# Interface substitutions in a nanobody against a bacterial GIY-YIG domain-containing protein

The starting design is a 119-residue nanobody that lays its CDR2 along a strand of a bacterial GIY-YIG domain-containing protein and against a neighbouring helix. All structures and binding outcomes here are computed from modelled interfaces, not measured.

Target sequence: MSNMKPCVYILKSLDGKYYVGSTTDLERRLKQHRFGYTATTHRMENPKLVFAQKYETLAQARTVERKLKRLKRKDYIEKIICDKYIKLGPS

Starting design: EVQLVESGGGLVQAGGSLRLFCAASGFTVSNANMAWLRQAPGKRREWVALITVGGVELYAKSVKDRFTISRDNAKNTVSLQMNSLKPEDTAIYFCAKLADHDVDVVDSWGQGTQVTVSS

Computed backbone of the complex, before any changes:
């Protein structure tokens, strides 16, 4: 019954861009992404959760997040969604 | 062919508990994003809980800390443990398979099972 759930998640915006993040509270984090906690007056983003994978610790999740962001590969993100698993490990 | 069959609904007093089950066929529940939705009389169907293919659980604010979604991969089922039930939890509960690329899109759902919470 813990509300602390370390995970890596991937969002896809309406224009097809991906965002990779990590958190211990995905529900709160999704609310922040979806409901306009940005300072801009530009077109509203409508991000969709396309993937999330849990980890035992936040440190593990952040390591995987950093590795995915360093790759900067849209095709690898799409492969994760297709495979339904992040093979790139936390170590 | 994807099929989802809900069971475990019934009448329960406020404060009580129920466990719902969803038997899936035509796909493997561990390889899908799965959810429970509910529809109260005269209201729109609303999201209750989901579990991602990667094991992350998400809950609607109204049920967080009272409901628990889980999967049993050996039986190919998804369940919803509902504790501390309130009259406002009265609804038909639906098991759903969500789209692989968008957890806001429902690919399939079952016929539903009625949960009635008396005051």

Numbering is sequential along each chain, and residues belong to the binder unless assigned to the target. Gly54 forms backbone hydrogen bonds with target Ala52 and Lys54, flanked by the nonpolar Val53 and Val56, while Leu58 meets the helix. In CDR3, Val103 rests on target Leu49. Glu57, Lys64, Asp100 and Asp104 form salt bridges with target Lys5, Glu27, Lys84 and Lys48, respectively.

Each design derives from the best so far, called the working design, and its substitutions are carried forward only where stated.

## 1. Leu58Val/Tyr59Phe

With Leu58Val/Tyr59Phe, the binder is predicted to hold more loosely than the starting design. Leu58 originally lies against target Leu26, Glu27 and Leu30, and the Tyr59 backbone hydrogen-bonds to target Glu27. The variant cannot be placed reliably, perhaps because valine fits the helix surface less well.

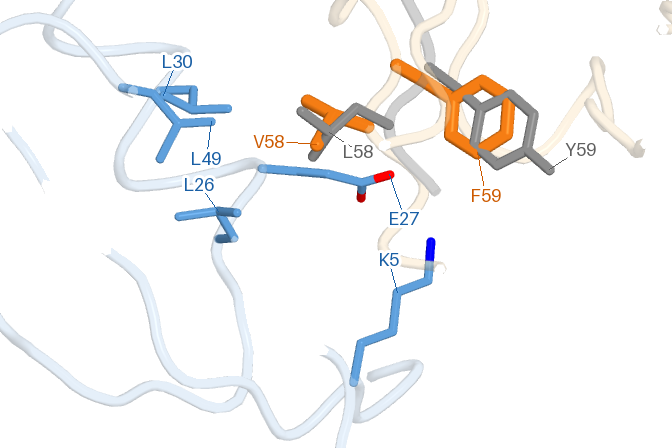
Leu58Val/Tyr59Phe near target Leu26, Glu27 and Leu30, with old side chains gray, new ones orange and target residues blue. In every panel, a dashed line is a polar contact in that particular model; the discussion ignores those that don't recur across predictions.

## 2. Gly55Glu/His101Gly

Gly55Glu/His101Gly is predicted to strengthen binding. Glu55 rests against target Lys54, which glycine only grazes, placing an acidic side chain beside a basic one. Position 101 stays peripheral, while Glu57 loses its salt bridge and Asp100 its packing against target Lys84. Neither substitution can be credited alone, and both enter the working design.

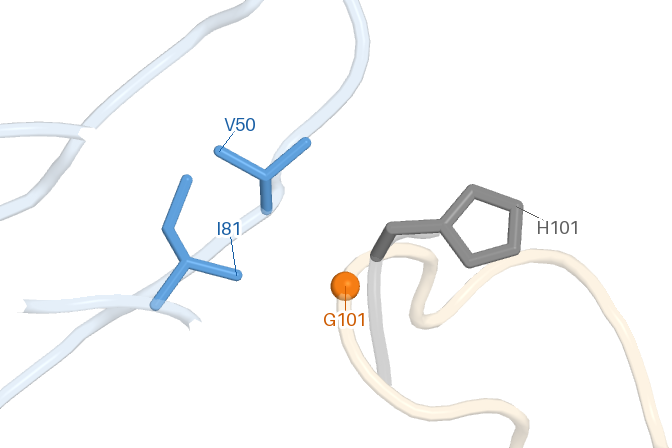
His101Gly beside target Val50 and Ile81.

## 3. Val56Phe/Gly101Tyr

If the binder takes on Val56Phe/Gly101Tyr, its engagement is expected to be severely impaired. Val56 nestles among target Cys7, Ala52, Gln53 and Lys54, whereas Gly101 hardly reaches the target. No dependable arrangement emerges for the variant, possibly because a ring overfills the valine site.

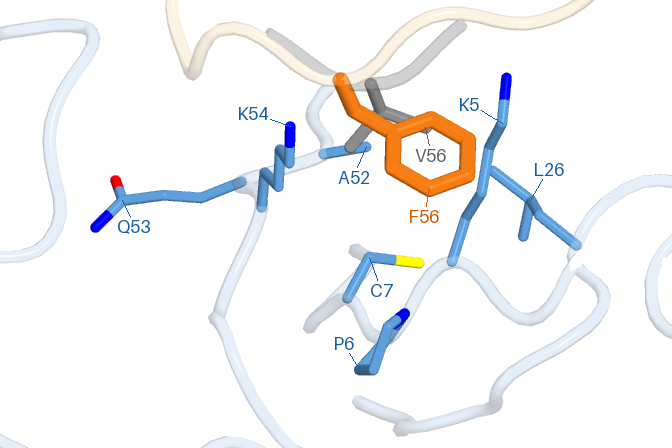
Val56Phe among target Cys7, Ala52, Gln53 and Lys54.

## 4. Asn31Trp/Val103Tyr

The predicted effect of Asn31Trp/Val103Tyr is a decrease in binding. Trp31 retains a backbone hydrogen bond to target Lys84. Tyr103 extends its packing from target Leu49 to Val50 and hydrogen-bonds to the target Ala52 backbone, but Val53 loses target Phe51. That loss, the bulky tryptophan or burial of the hydroxyl could outweigh the added contacts.

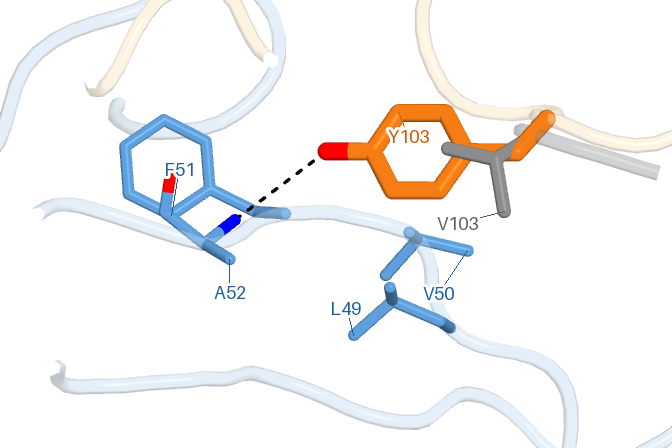
Val103Tyr beside target Leu49, Val50, Phe51 and Ala52.

## 5. Gly54Ala/Leu58Gly

Here Gly54Ala/Leu58Gly sharply lowers predicted binding, and the binder's placement becomes uncertain. Gly54 pairs with the target backbone at Ala52 and Lys54, where even a methyl group may intrude. Glycine at 58 also removes the side chain covering target Leu26 and Glu27.

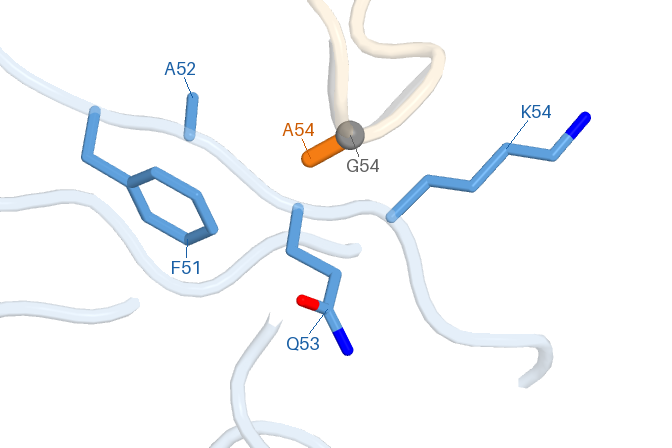
Gly54Ala overlaid on the earlier pose, near target Ala52 and Lys54.

## 6. Gly54Leu/Leu58Gln

With Gly54Leu/Leu58Gln, computed binding deteriorates greatly relative to the working design. The new contacts are unresolved. Leucine may obstruct the backbone pairing that Gly54 allows, while glutamine would bring a polar amide to the nonpolar target Leu26.

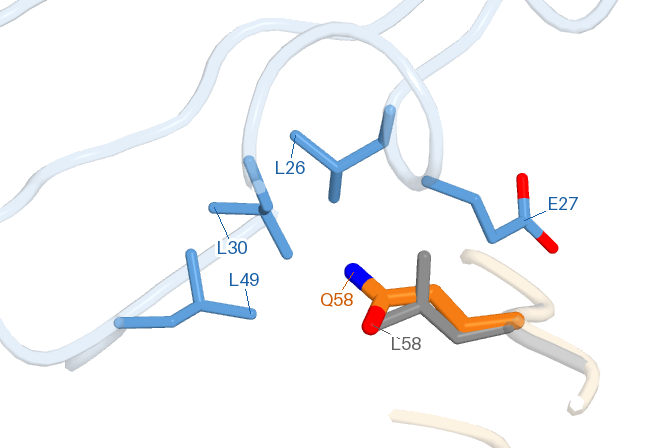
Leu58Gln overlaid on the earlier pose, near target Leu26, Glu27 and Leu30.

## 7. Glu55Gly/Gly101Tyr

The Glu55Gly/Gly101Tyr binder is predicted to be looser than the working design. Restoring Gly55 gives up the packing against target Lys54, although Tyr101 now leans on target Ile81 and Asp102 on target Lys48. This is consistent with a useful Glu55, but a penalty from tyrosine cannot be excluded.

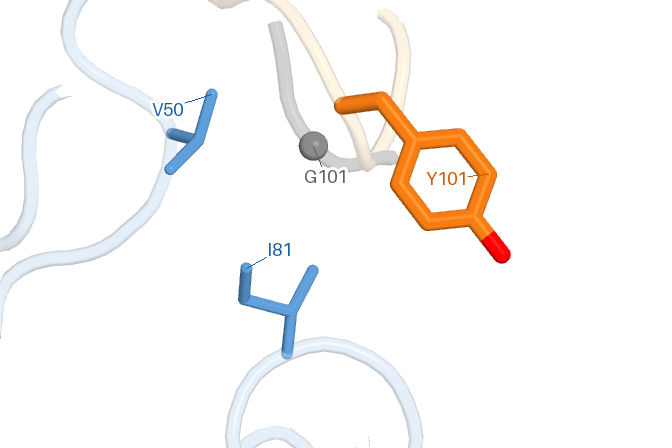
Gly101Tyr beside target Val50 and Ile81.

## 8. Gly54His/Val56Tyr

Gly54His/Val56Tyr is predicted to weaken binding greatly. Rings replace two compact residues that sit close against the target strand from Ala52 to Lys54. Crowding is a plausible cause, though the model offers no trustworthy geometry to confirm it.

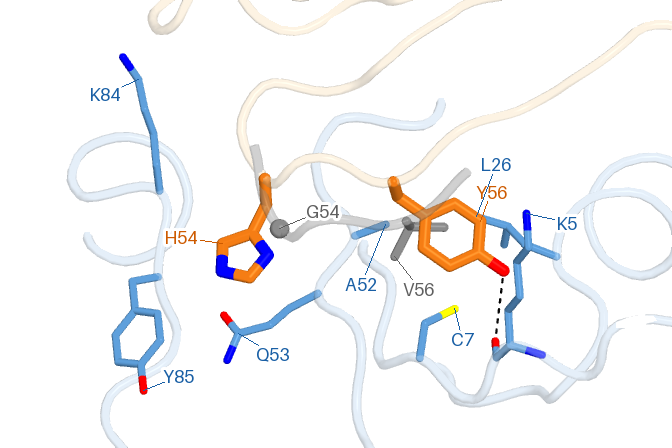
Gly54His/Val56Tyr near target Cys7, Ala52, Gln53 and Tyr85.

## 9. Val56Ile/Asp102Trp

If the binder acquires Val56Ile/Asp102Trp, its engagement is expected to suffer badly. Tryptophan cannot keep the salt bridge from Asp102 to target Lys48, and even isoleucine may be too large beside target Cys7 and Ala52. The complex is poorly defined, and either substitution could be responsible.

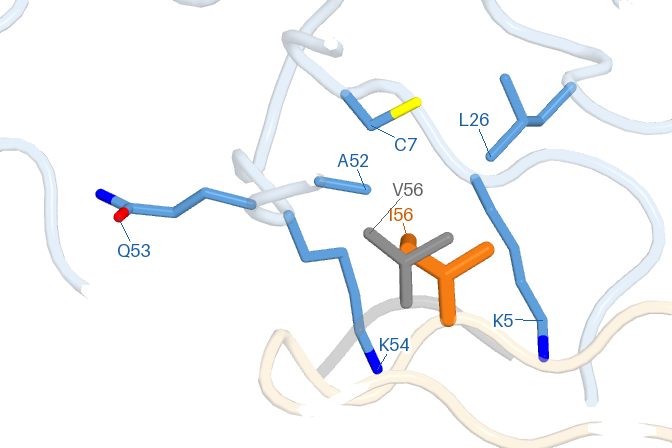
Val56Ile among target Cys7, Leu26 and Ala52.

## 10. Gly54Gln/Leu58His

The computed change for Gly54Gln/Leu58His is a large decrease in binding, with no settled orientation. As in designs 5 and 6, the residues that pair with the target strand and cover target Leu26 change together, so their contributions cannot be separated.

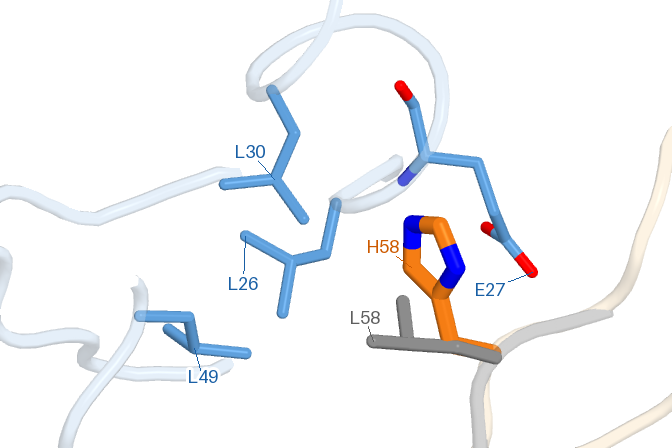
Leu58His overlaid on the earlier pose, near target Leu26, Glu27 and Leu30.

## 11. Asn31Asp/Tyr59Phe

Here Asn31Asp/Tyr59Phe lowers predicted binding. Positions 31 and 59 keep their backbone hydrogen bonds to target Lys84 and Glu27, respectively. The binder gains a negative charge and loses a hydroxyl, but the contacts do not explain the decline.

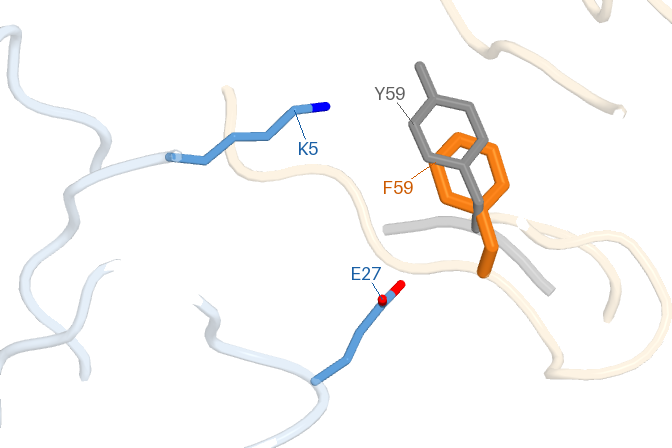
Tyr59Phe near target Lys5 and Glu27.

## 12. Leu58Tyr/Tyr59Trp

With Leu58Tyr/Tyr59Trp, modelled binding falls far below that of the working design. Both side chains grow where Leu58 and the Tyr59 backbone meet the target helix around Glu27. The variant has no convincing fit, perhaps because the larger rings cannot be accommodated.

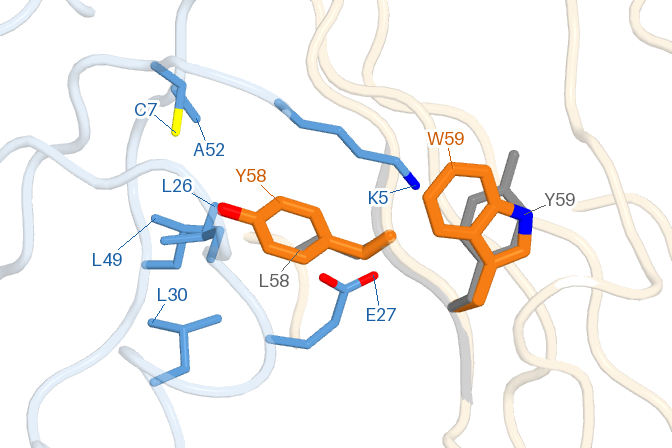
Leu58Tyr/Tyr59Trp overlaid on the earlier pose, near target Lys5, Leu26 and Glu27.

## 13. Asp102Asn/Val103Phe

The Asp102Asn/Val103Phe binder is predicted to be much tighter than the working design. Where valine meets only target Leu49, Phe103 spans target Leu49, Val50 and Phe51, and Asp100 regains its packing against target Lys84. Asn102 gives up the salt bridge to target Lys48. Also lost are the hydrogen bonds from Asn31 to target Lys84 and from Gly54 to target Ala52, and the Val53 contact with target Phe51.

Broader nonpolar coverage plausibly outweighs these losses. Tyr103 in design 4 differs by its hydroxyl and its accompanying substitution, so phenylalanine's share is not isolated. Both substitutions join the working design.

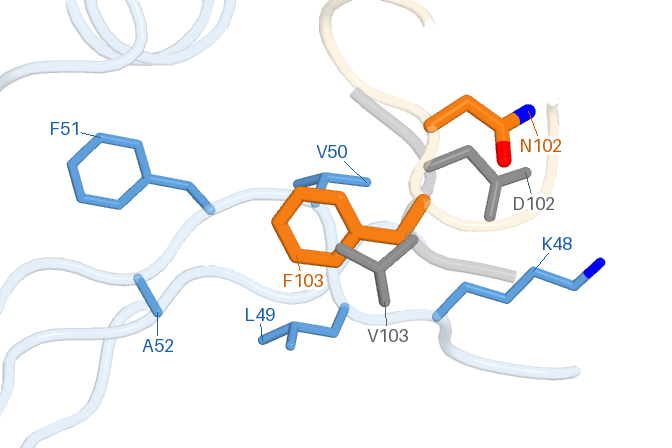
Asp102Asn/Val103Phe beside target Lys48, Leu49, Val50 and Phe51.

## 14. Asn31Tyr/Val56Thr

Asn31Tyr/Val56Thr greatly weakens predicted binding and leaves the interface undetermined. Threonine resembles valine in shape but would put a hydroxyl into its close contact with target Ala52, Gln53 and Lys54. Asn31 only skims target Lys84, yet tyrosine's bulk there could also matter.

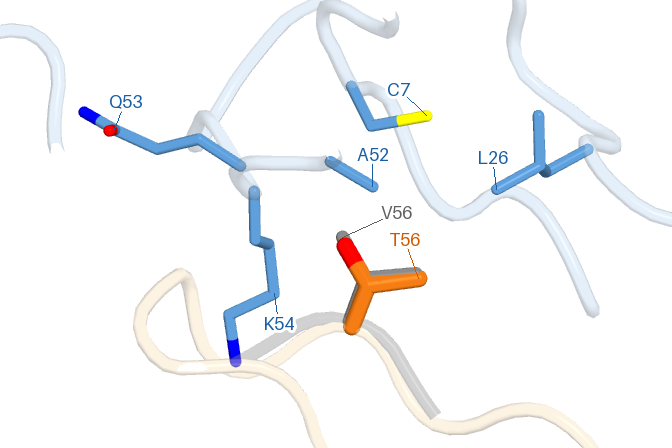
Val56Thr overlaid on the earlier pose, near target Ala52, Gln53 and Lys54.

## 15. Val53Arg/Leu58His

If the binder carries Val53Arg/Leu58His, its engagement is expected to be heavily impaired. No reliable placement results. Val53 lies against target Lys84 and Tyr85, where arginine may meet charge repulsion, and histidine is probably a poorer partner than leucine for target Leu26.

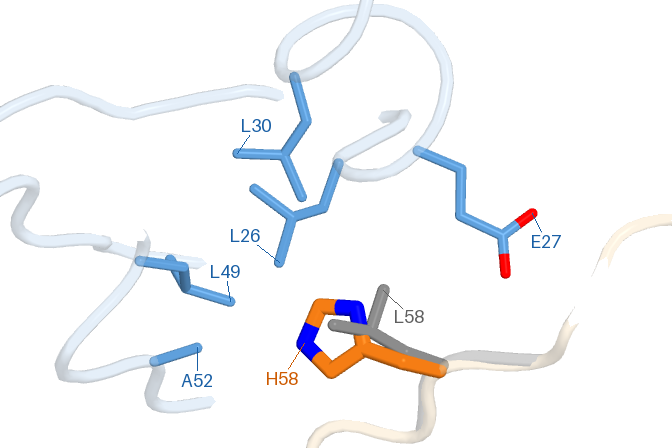
Leu58His overlaid on the earlier pose, near target Leu26, Glu27 and Leu49.

## 16. Val53Ala/Asp104Gly

For Val53Ala/Asp104Gly, predicted binding is essentially unchanged. Ala53 keeps contact with target Lys84 but loses target Tyr85, Gly104 forfeits the salt bridge to target Lys48, and Leu58 regains target Leu30. The lost contacts appear dispensable or compensated, and the working design stays as it is.

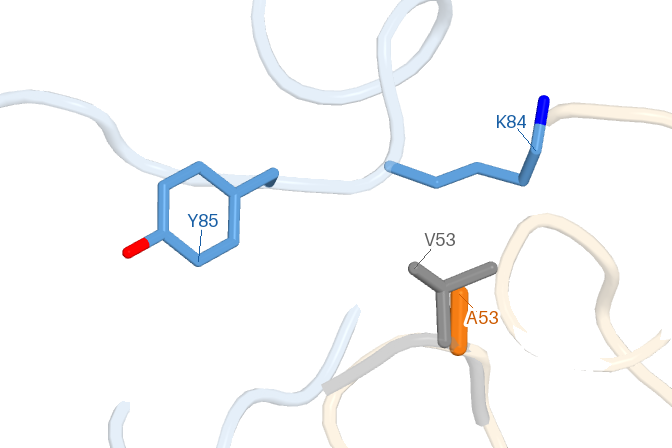
Val53Ala beside target Lys84 and Tyr85.

## 17. Asn33Glu/Val56Gln

Here Asn33Glu/Val56Gln lowers predicted binding steeply, and the new contacts cannot be assigned. Asn33 touches target Lys84, so glutamate might seem complementary. It may fit poorly nonetheless, or the longer, polar Gln56 may disrupt the close approach to the target strand.

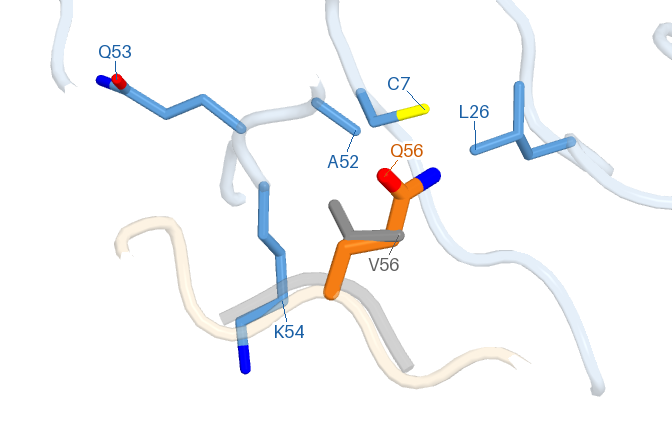
Val56Gln overlaid on the earlier pose, near target Ala52, Gln53 and Lys54.

## The final design and what the target favors

Design 13 is the best overall. It carries Gly55Glu/His101Gly/Asp102Asn/Val103Phe and is predicted to bind far better than the starting design, with moderate confidence in its interface.

Final sequence: EVQLVESGGGLVQAGGSLRLFCAASGFTVSNANMAWLRQAPGKRREWVALITVGEVELYAKSVKDRFTISRDNAKNTVSLQMNSLKPEDTAIYFCAKLADGNFDVVDSWGQGTQVTVSS

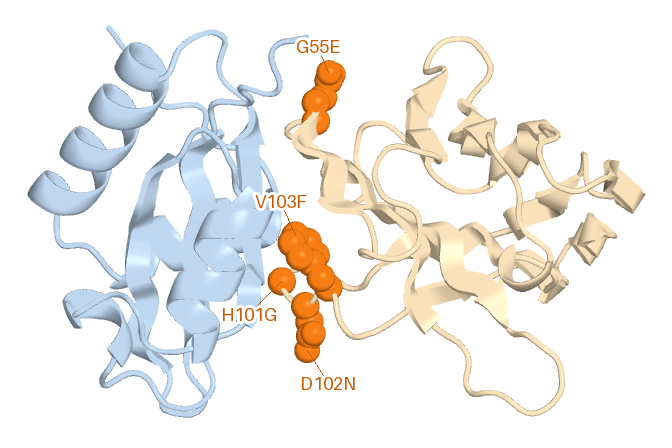
The final complex, with the target pale blue, the binder pale orange and side chains that differ from the start as orange spheres.

The predictions favor a compact CDR2, with glycine at 54 for backbone pairing, valine at 56 against the target strand and leucine at 58 against target Leu26 and Glu27. They also favor glutamate at 55 beside target Lys54 and phenylalanine at 103 across target Leu49 to Phe51, accompanied by Gly101 and Asn102. Salt bridges from Lys64 to target Glu27 and from Asp100 to target Lys84 persist but are untested, while those to target Lys48 seem less important.

Because every substitution comes paired with another, these preferences remain inferences. The predictions argue against adding a side chain at 54, making 56 larger or more polar, and replacing Leu58 with a smaller, polar or aromatic residue.